# Designing a Minibinder for a Phage Head-Tail Adaptor

The target was a phage head-tail adaptor, or possibly one domain of it.

Target sequence: MNSLTWDDTVTLIGTSGFAEDELGQQIPVTEETTVYCSKMPVSRQEFYLAGQSDIQVSEILVVHPYEYNGEKTVIFNGKKLHIIKTYQLSMDELELTCTERLGDKSG

Starting binder sequence: GRMRYKGFRLDWELGRERGRRFARFDIFYPGARSPYLRITVISAMASYRRLFRMALRLSRRAVDRAIAAMN

The predicted pose of the binder on its target:
Amino acid sequence: MNSLTWDDTVTLIGTSGFAEDELGQQIPVTEETTVYCSKMPVSRQEFYLAGQSDIQVSEILVVHPYEYNGEKTVIFNGKKLHIIKTYQLSMDELELTCTERLGDKSG
Amino acid sequence: GRMRYKGFRLDWELGRERGRRFARFDIFYPGARSPYLRITVISAMASYRRLFRMALRLSRRAVDRAIAAMN
Repeated sequence: MNSLTWDDTVTLIGTSGFAEDELGQQIPVTEETTVYCSKMPVSRQEFYLAGQSDIQVSEILVVHPYEYNGEKTVIFNGKKLHIIKTYQLSMDELELTCTERLGDKSG
Repeated sequence: GRMRYKGFRLDWELGRERGRRFARFDIFYPGARSPYLRITVISAMASYRRLFRMALRLSRRAVDRAIAAMN
């Protein structure tokens, strides 16, 4: 069996969306899109900020690439994370490397 | 479809977009005429039942967060 289970979820935070009111006018609304993902171990991790400060990787998540639209912020297990790197593992697997904060303030 | 949770209105829809199934909830503050939040769960492989259950769970959590933010 493959190690990927697709039994976790991650919420992709979009920048804007619209809904119609009963008068047909478009009104801005916050949109959250949730997709299924596979959680990967973090103990083996790679940094991709050559010559920059250390980045503390919090999560590595695998999603389907056709469900990802370039979002830079996600919510996973109630935590807001920033995507610092994407890497396509295969036609159906896109790896998201996520950190809690860039430019670490406390730790 | 339509339901209520702790006074909030949840309008929901199941559908398909580019070959992927989705469940979508529009969430309204009590008495509001327009939603403040739209939650979509989408998957190429999950059943509509699984998507609905997840979207409902996430919507209830969002309502709980909104109530807590009011105080």

All structures and binding changes described here were computed by structure prediction, and none was measured in the laboratory.

## The loop and the start of the fourth strand

The first variant was L14I+R33K. Binder L14, in the second strand, had no steady target contact, while loop residue R33 formed a salt bridge with target E22. The predicted binding was on par with that of the starting design, which remained the current lead. Neither I14 nor K33 held a steady contact, suggesting that this salt bridge contributed little in the starting arrangement.

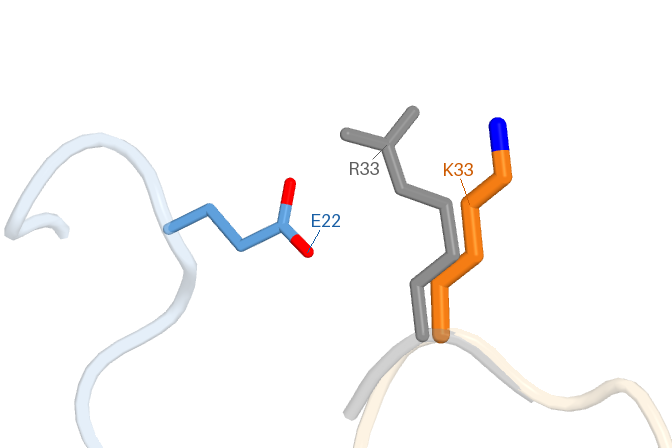
R33K beside target E22, with the old side chain in gray, the new one in orange and target residues in blue. Each close-up shows one of several predicted models, with close polar atoms joined by dashes; the text follows the consensus of the predictions, so the two can differ.

Next came Y36S+R50M. Binder Y36, in the fourth strand, shared a backbone hydrogen bond with target T30, and R50, in the helix, packed against and hydrogen-bonded to the target's own Y36. Introducing the pair gave a decline in predicted binding, and it was set aside. The binder could no longer be placed reliably. Methionine lacks arginine's hydrogen-bond donors, and serine may have supported the strand less well than tyrosine, so either could have been responsible.

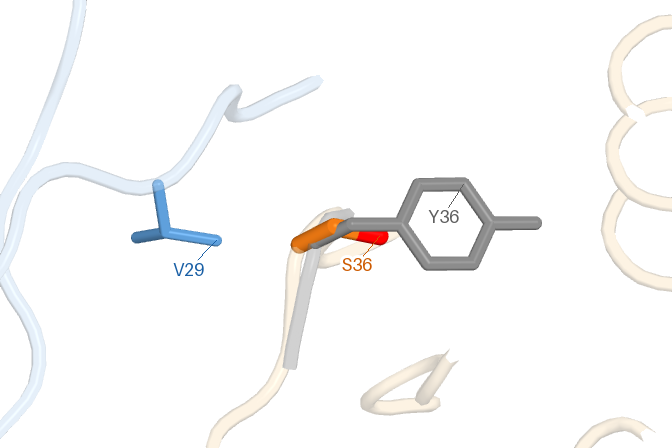
Binder replacement Y36S near target V29.

## The middle of the paired strand

V41D+I42V altered neighbors in the fourth strand. Binder V41 rested against target T34, and I42 paired with that residue through backbone hydrogen bonding. Relative to the current lead, the computed affinity was sharply lowered, and the variant was dropped. No dependable pose emerged. Aspartate was the likelier cause, since it favors strands poorly and brought a negative charge toward an acidic target, whereas valine preserved the branched, nonpolar character of position 42.

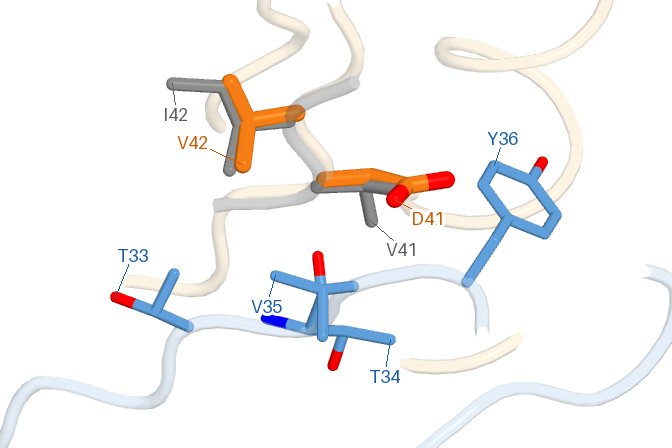
V41D+I42V overlaid on the earlier design's pose, beside target T33, T34, V35 and Y36.

V41N+R65I again replaced the valine facing target T34, along with a helix arginine that had no steady contact. The prediction was a large regression, leaving the current lead unchanged and the variant's position on the target uncertain. Asparagine is neutral, so charge alone seemed unlikely to explain the trouble at position 41, although R65I could also have contributed.

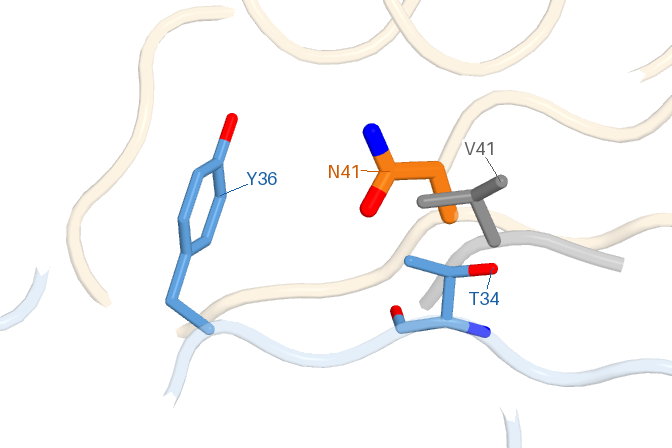
V41N beside target T34 and Y36.

In R20K+V41L+A44L, the replaced residues were binder R20, which reached from the third strand to target Y66, V41 against target T34, and loop residue A44, which grazed target Y66 and E67. The predicted effect was much weaker binding, and none was retained. Again the model found no convincing pose. Leucine kept position 41 nonpolar, hinting that valine's compact, beta-branched shape mattered too, but added bulk at position 44 or the loss of R20 offered other explanations.

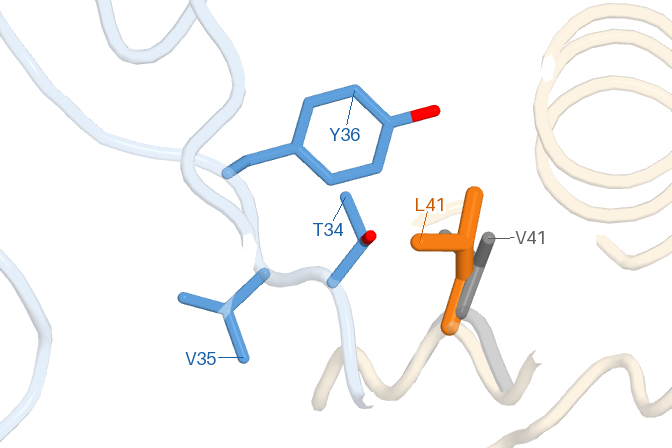
V41L overlaid on the earlier design's pose, near target T34, V35 and Y36.

## The two ends of the paired strand

S34P+R61E combined a loop replacement with one in the helix. Binder S34 only brushed target I27, and R61 had no steady partner. This variant was predicted to bind better than the starting design, and it became the current lead. P34 packed against target A19, D21 and I27, and binder M54 gained contact with target Y36, while E61 made no steady contact. The proline ring may have supplied nonpolar surface and stiffened the loop, though its effect was not separated from that of R61E.

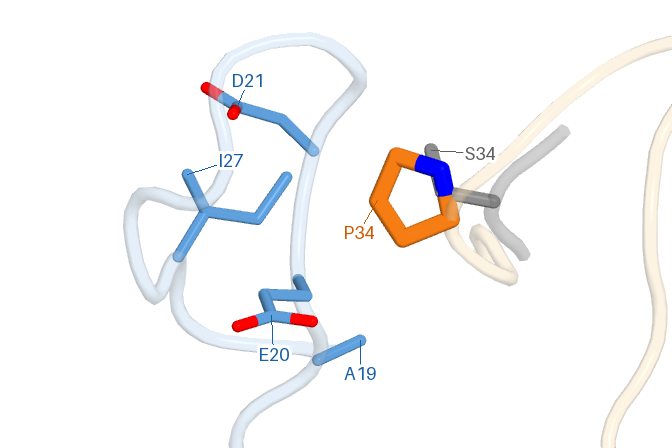
S34P among target A19, E20, D21 and I27.

L37K+S43M changed both ends of the fourth strand, where binder L37 lay against target T30 and E32, and S43 against target Y36. Introducing them produced a steep fall in predicted binding, so the current lead stood. The binder adopted a different pose, with K37 hydrogen-bonded to target T33 and M43 against target I27. The longer side chains probably suited the original strand pairing poorly, and their new contacts did not compensate.

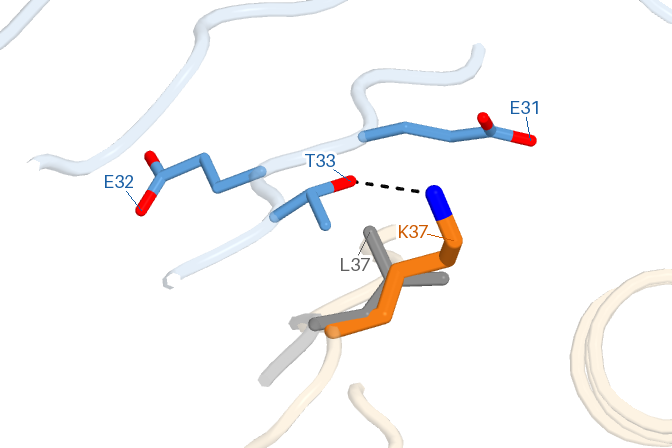
L37K near target E31, E32 and T33, with the old binder overlaid on the new pose.

P34Y+S43P replaced the binder proline touching target A19, D21 and I27 and the serine touching target Y36. Computed affinity was greatly lowered relative to the current lead, and the pair was discarded. No reliable complex was modelled. Proline lacks a backbone amide hydrogen and tends to disrupt strands, so a residue that suited the loop may have distorted position 43. Tyrosine may also have fitted poorly at position 34.

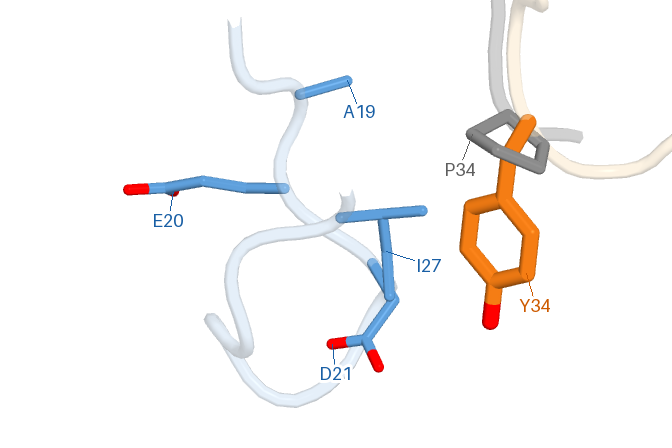
P34Y near target A19, E20, D21 and I27.

## The loop and the contacts around target Y36

The next variant was R33Y+I42V+R50K. In the current lead, binder R33 and R50 only lightly touched target E22 and Y36, respectively, and I42 paired with the backbone of target T34. The prediction was a regression, and the replacements were not kept. Yet Y33 packed against target D21 and E22, V42 retained the backbone pairing, and K50 packed against target Y36. These contacts did not explain the decline.

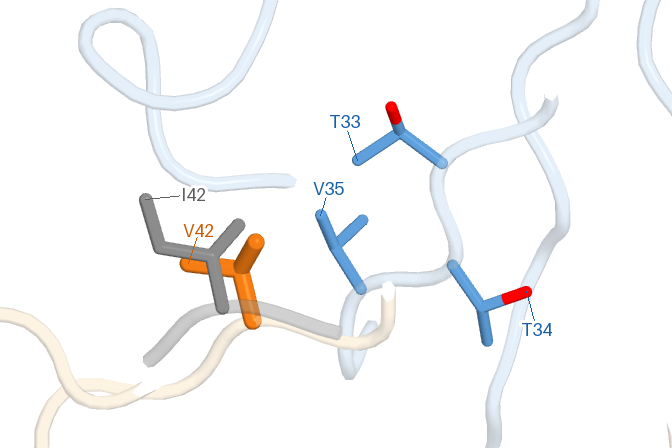
I42V alongside target T33, T34 and V35.

I42V+A46M+R50K repeated two of those replacements and enlarged binder A46, a loop residue resting on target Y36. The expected effect was far weaker binding, so the current lead was retained. V42 kept its backbone pairing and M46 still touched target Y36, but K50 had no steady contact. Binder V41 lost target T34, while R20 gained target E67. Methionine may have crowded this end of the interface and shifted the strand, although the shared I42V and R50K also remained suspect.

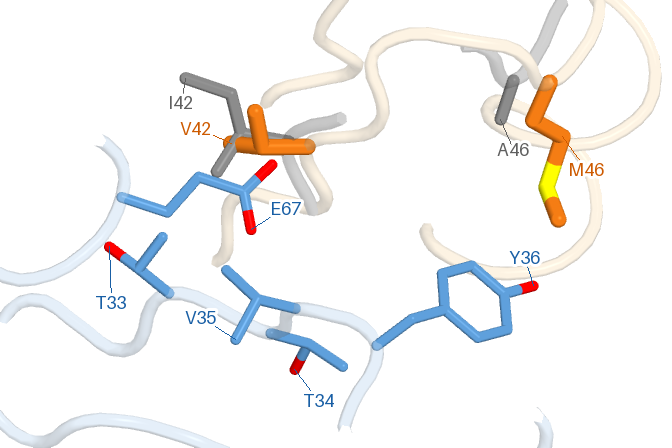
I42V+A46M with target T33, T34, V35, Y36 and E67.

R33K+I39V made two conservative replacements. Binder R33 had only marginal contact with target E22, as did strand residue I39 with target E32. The resulting binder was predicted to be superior to the current lead and took its place. K33 packed against target E22, while V39 still only skimmed target E32. R33K had brought no gain alongside L14I, so lysine may have benefited from the neighboring P34, or I39V may have supplied the improvement.

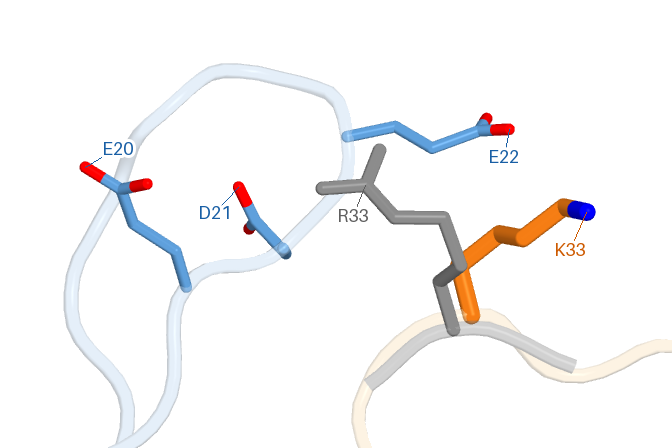
R33K beside target E20, D21 and E22.

## The acidic face of the target

R38E+V41L returned to the fourth strand. Binder R38 paired with the backbone of target T30 and E32, hydrogen-bonded to the backbone of target F18, and both packed against and formed a salt bridge with target E31. V41 lay against target T34. Introducing the pair caused a large decline in predicted binding, and it was rejected. No trustworthy pose remained. Glutamate probably turned attraction to target E31 into repulsion, but V41L had already appeared in another variant that fared poorly and could have shared the blame.

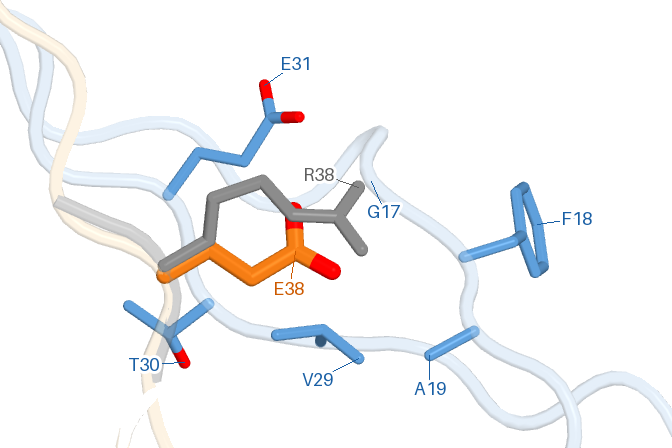
R38E overlaid on the earlier design's pose, near target G17, F18, A19, V29, T30 and E31.

E17R+R21K+Y29A involved the binder's second strand, third strand and a loop, at positions with no steady target contact. Modelled affinity was raised, and all three replacements passed into the current lead. The new residues made no steady contacts either. Elsewhere, however, binder K33 gained a salt bridge with target E20 and a backbone hydrogen bond to target E22, and P35 settled against target V29. The effect appeared indirect: Y29A may have let the loop rearrange, and E17R may have improved overall charge complementarity.

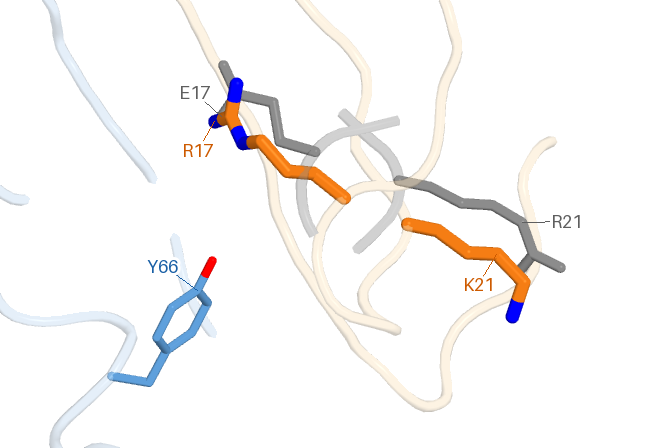
E17R+R21K, shown with target Y66.

K33T+R65L removed two positive charges. Binder K33 engaged target E20 and E22, and R65 by now formed a salt bridge with target E32. The prediction was a marked regression from the current lead, which stayed in place. Neither new residue held a steady contact. Binder P34 also lost target D21, P35 lost target V29, and R38 lost a hydrogen bond to the backbone of target S16. The two salt bridges had plausibly helped to seat this whole region.

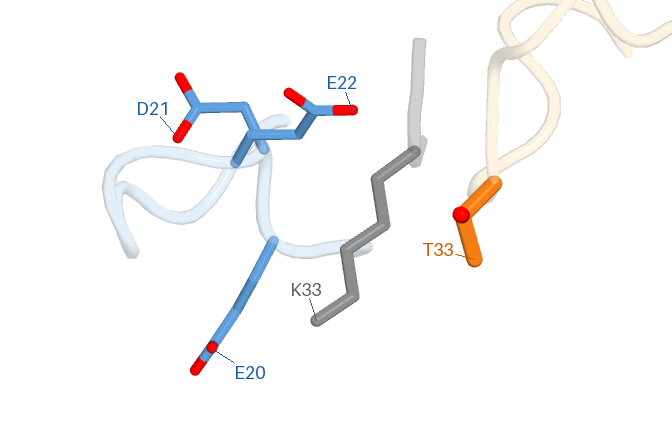
K33T near target E20, D21 and E22.

## The side chains along the strand pairing

I42R+R50E placed charged residues at two contact sites. Binder I42 packed against target T33 and paired with the backbone of target T34, while R50 hydrogen-bonded to target Y36. The computed effect was weaker binding, and the variant was not adopted. R42 preserved the backbone pairing but lost the packing, E50 had no steady contact, and binder A46 lost target Y36. Backbone pairing apparently needed support from the surrounding side chains.

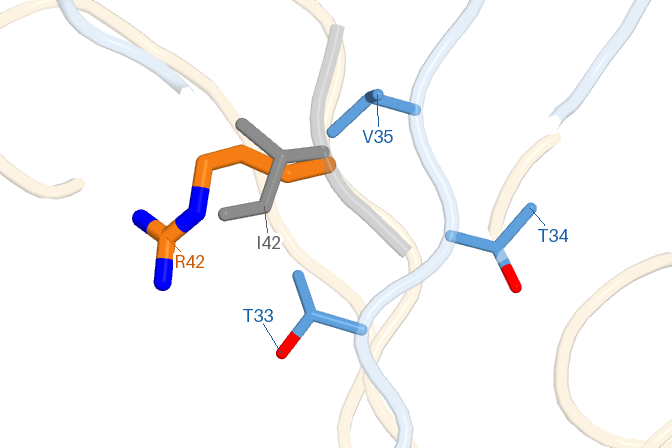
I42R beside target T33, T34 and V35.

R18Q+R38D replaced a binder loop arginine with no steady contact, together with R38. The latter hydrogen-bonded to target S16, packed against target V29 and E31, and paired with the backbone of target T30 and E32. The variant was predicted to be far inferior to the current lead and was discarded. Its pose could not be established. As with R38E, an acidic side chain near target E31 was the probable cause, though neither replacement was tested alone.

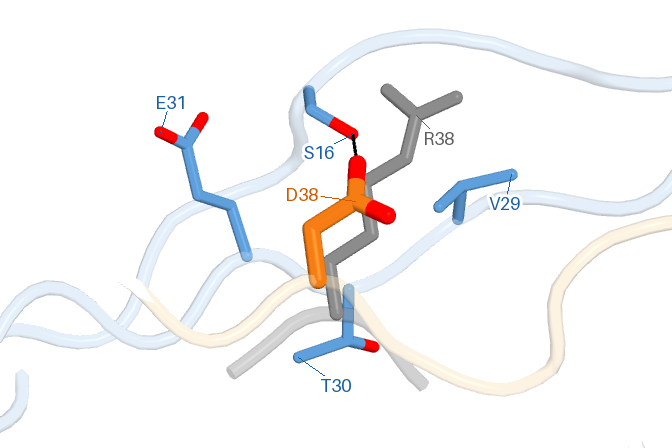
R38D near target S16, V29, T30 and E31.

## What the target asked of a binder

The best design carried E17R+R21K+Y29A+R33K+S34P+I39V+R61E. It had a confidently modelled interface and was predicted to bind far better than the starting design.

Final binder sequence: GRMRYKGFRLDWELGRRRGRKFARFDIFAPGAKPPYLRVTVISAMASYRRLFRMALRLSREAVDRAIAAMN

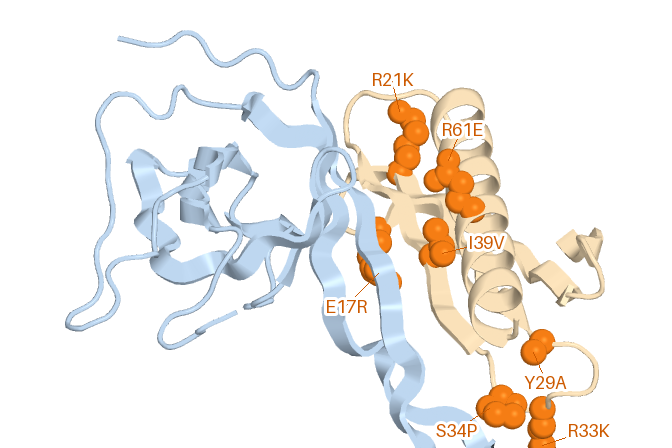
The final complex, with the target in pale blue, the binder in pale orange and side chains that differ from the start as orange spheres.

The predictions favored a binder strand paired with target T30 to T34 through the backbone of binder R38, T40 and I42. Along it, they favored nonpolar L37, compact V41 and branched I42, with arginine at position 38 reaching toward target S16 and E31. At one end, the preferred loop offered K33 to target E20 and E22 and prolines 34 and 35 to target I27 and V29. At the other, small S43 and A46 and the longer R50 and M54 surrounded target Y36, while R20 met target Y66. From the helix, binder L58 packed on target T34 and R65 supplied a positive charge for target E32.

Because replacements always came in groups, the cautions for individual positions remained inferences. The predictions argued against acidic residues at binder positions 38 and 50, polar or larger residues at 41, proline at 43, added bulk at 43 and 46, and removing the positive charges at 33 and 65 together. Every predicted gain left the strand's main contact residues intact and came with closer contact by the adjoining loop.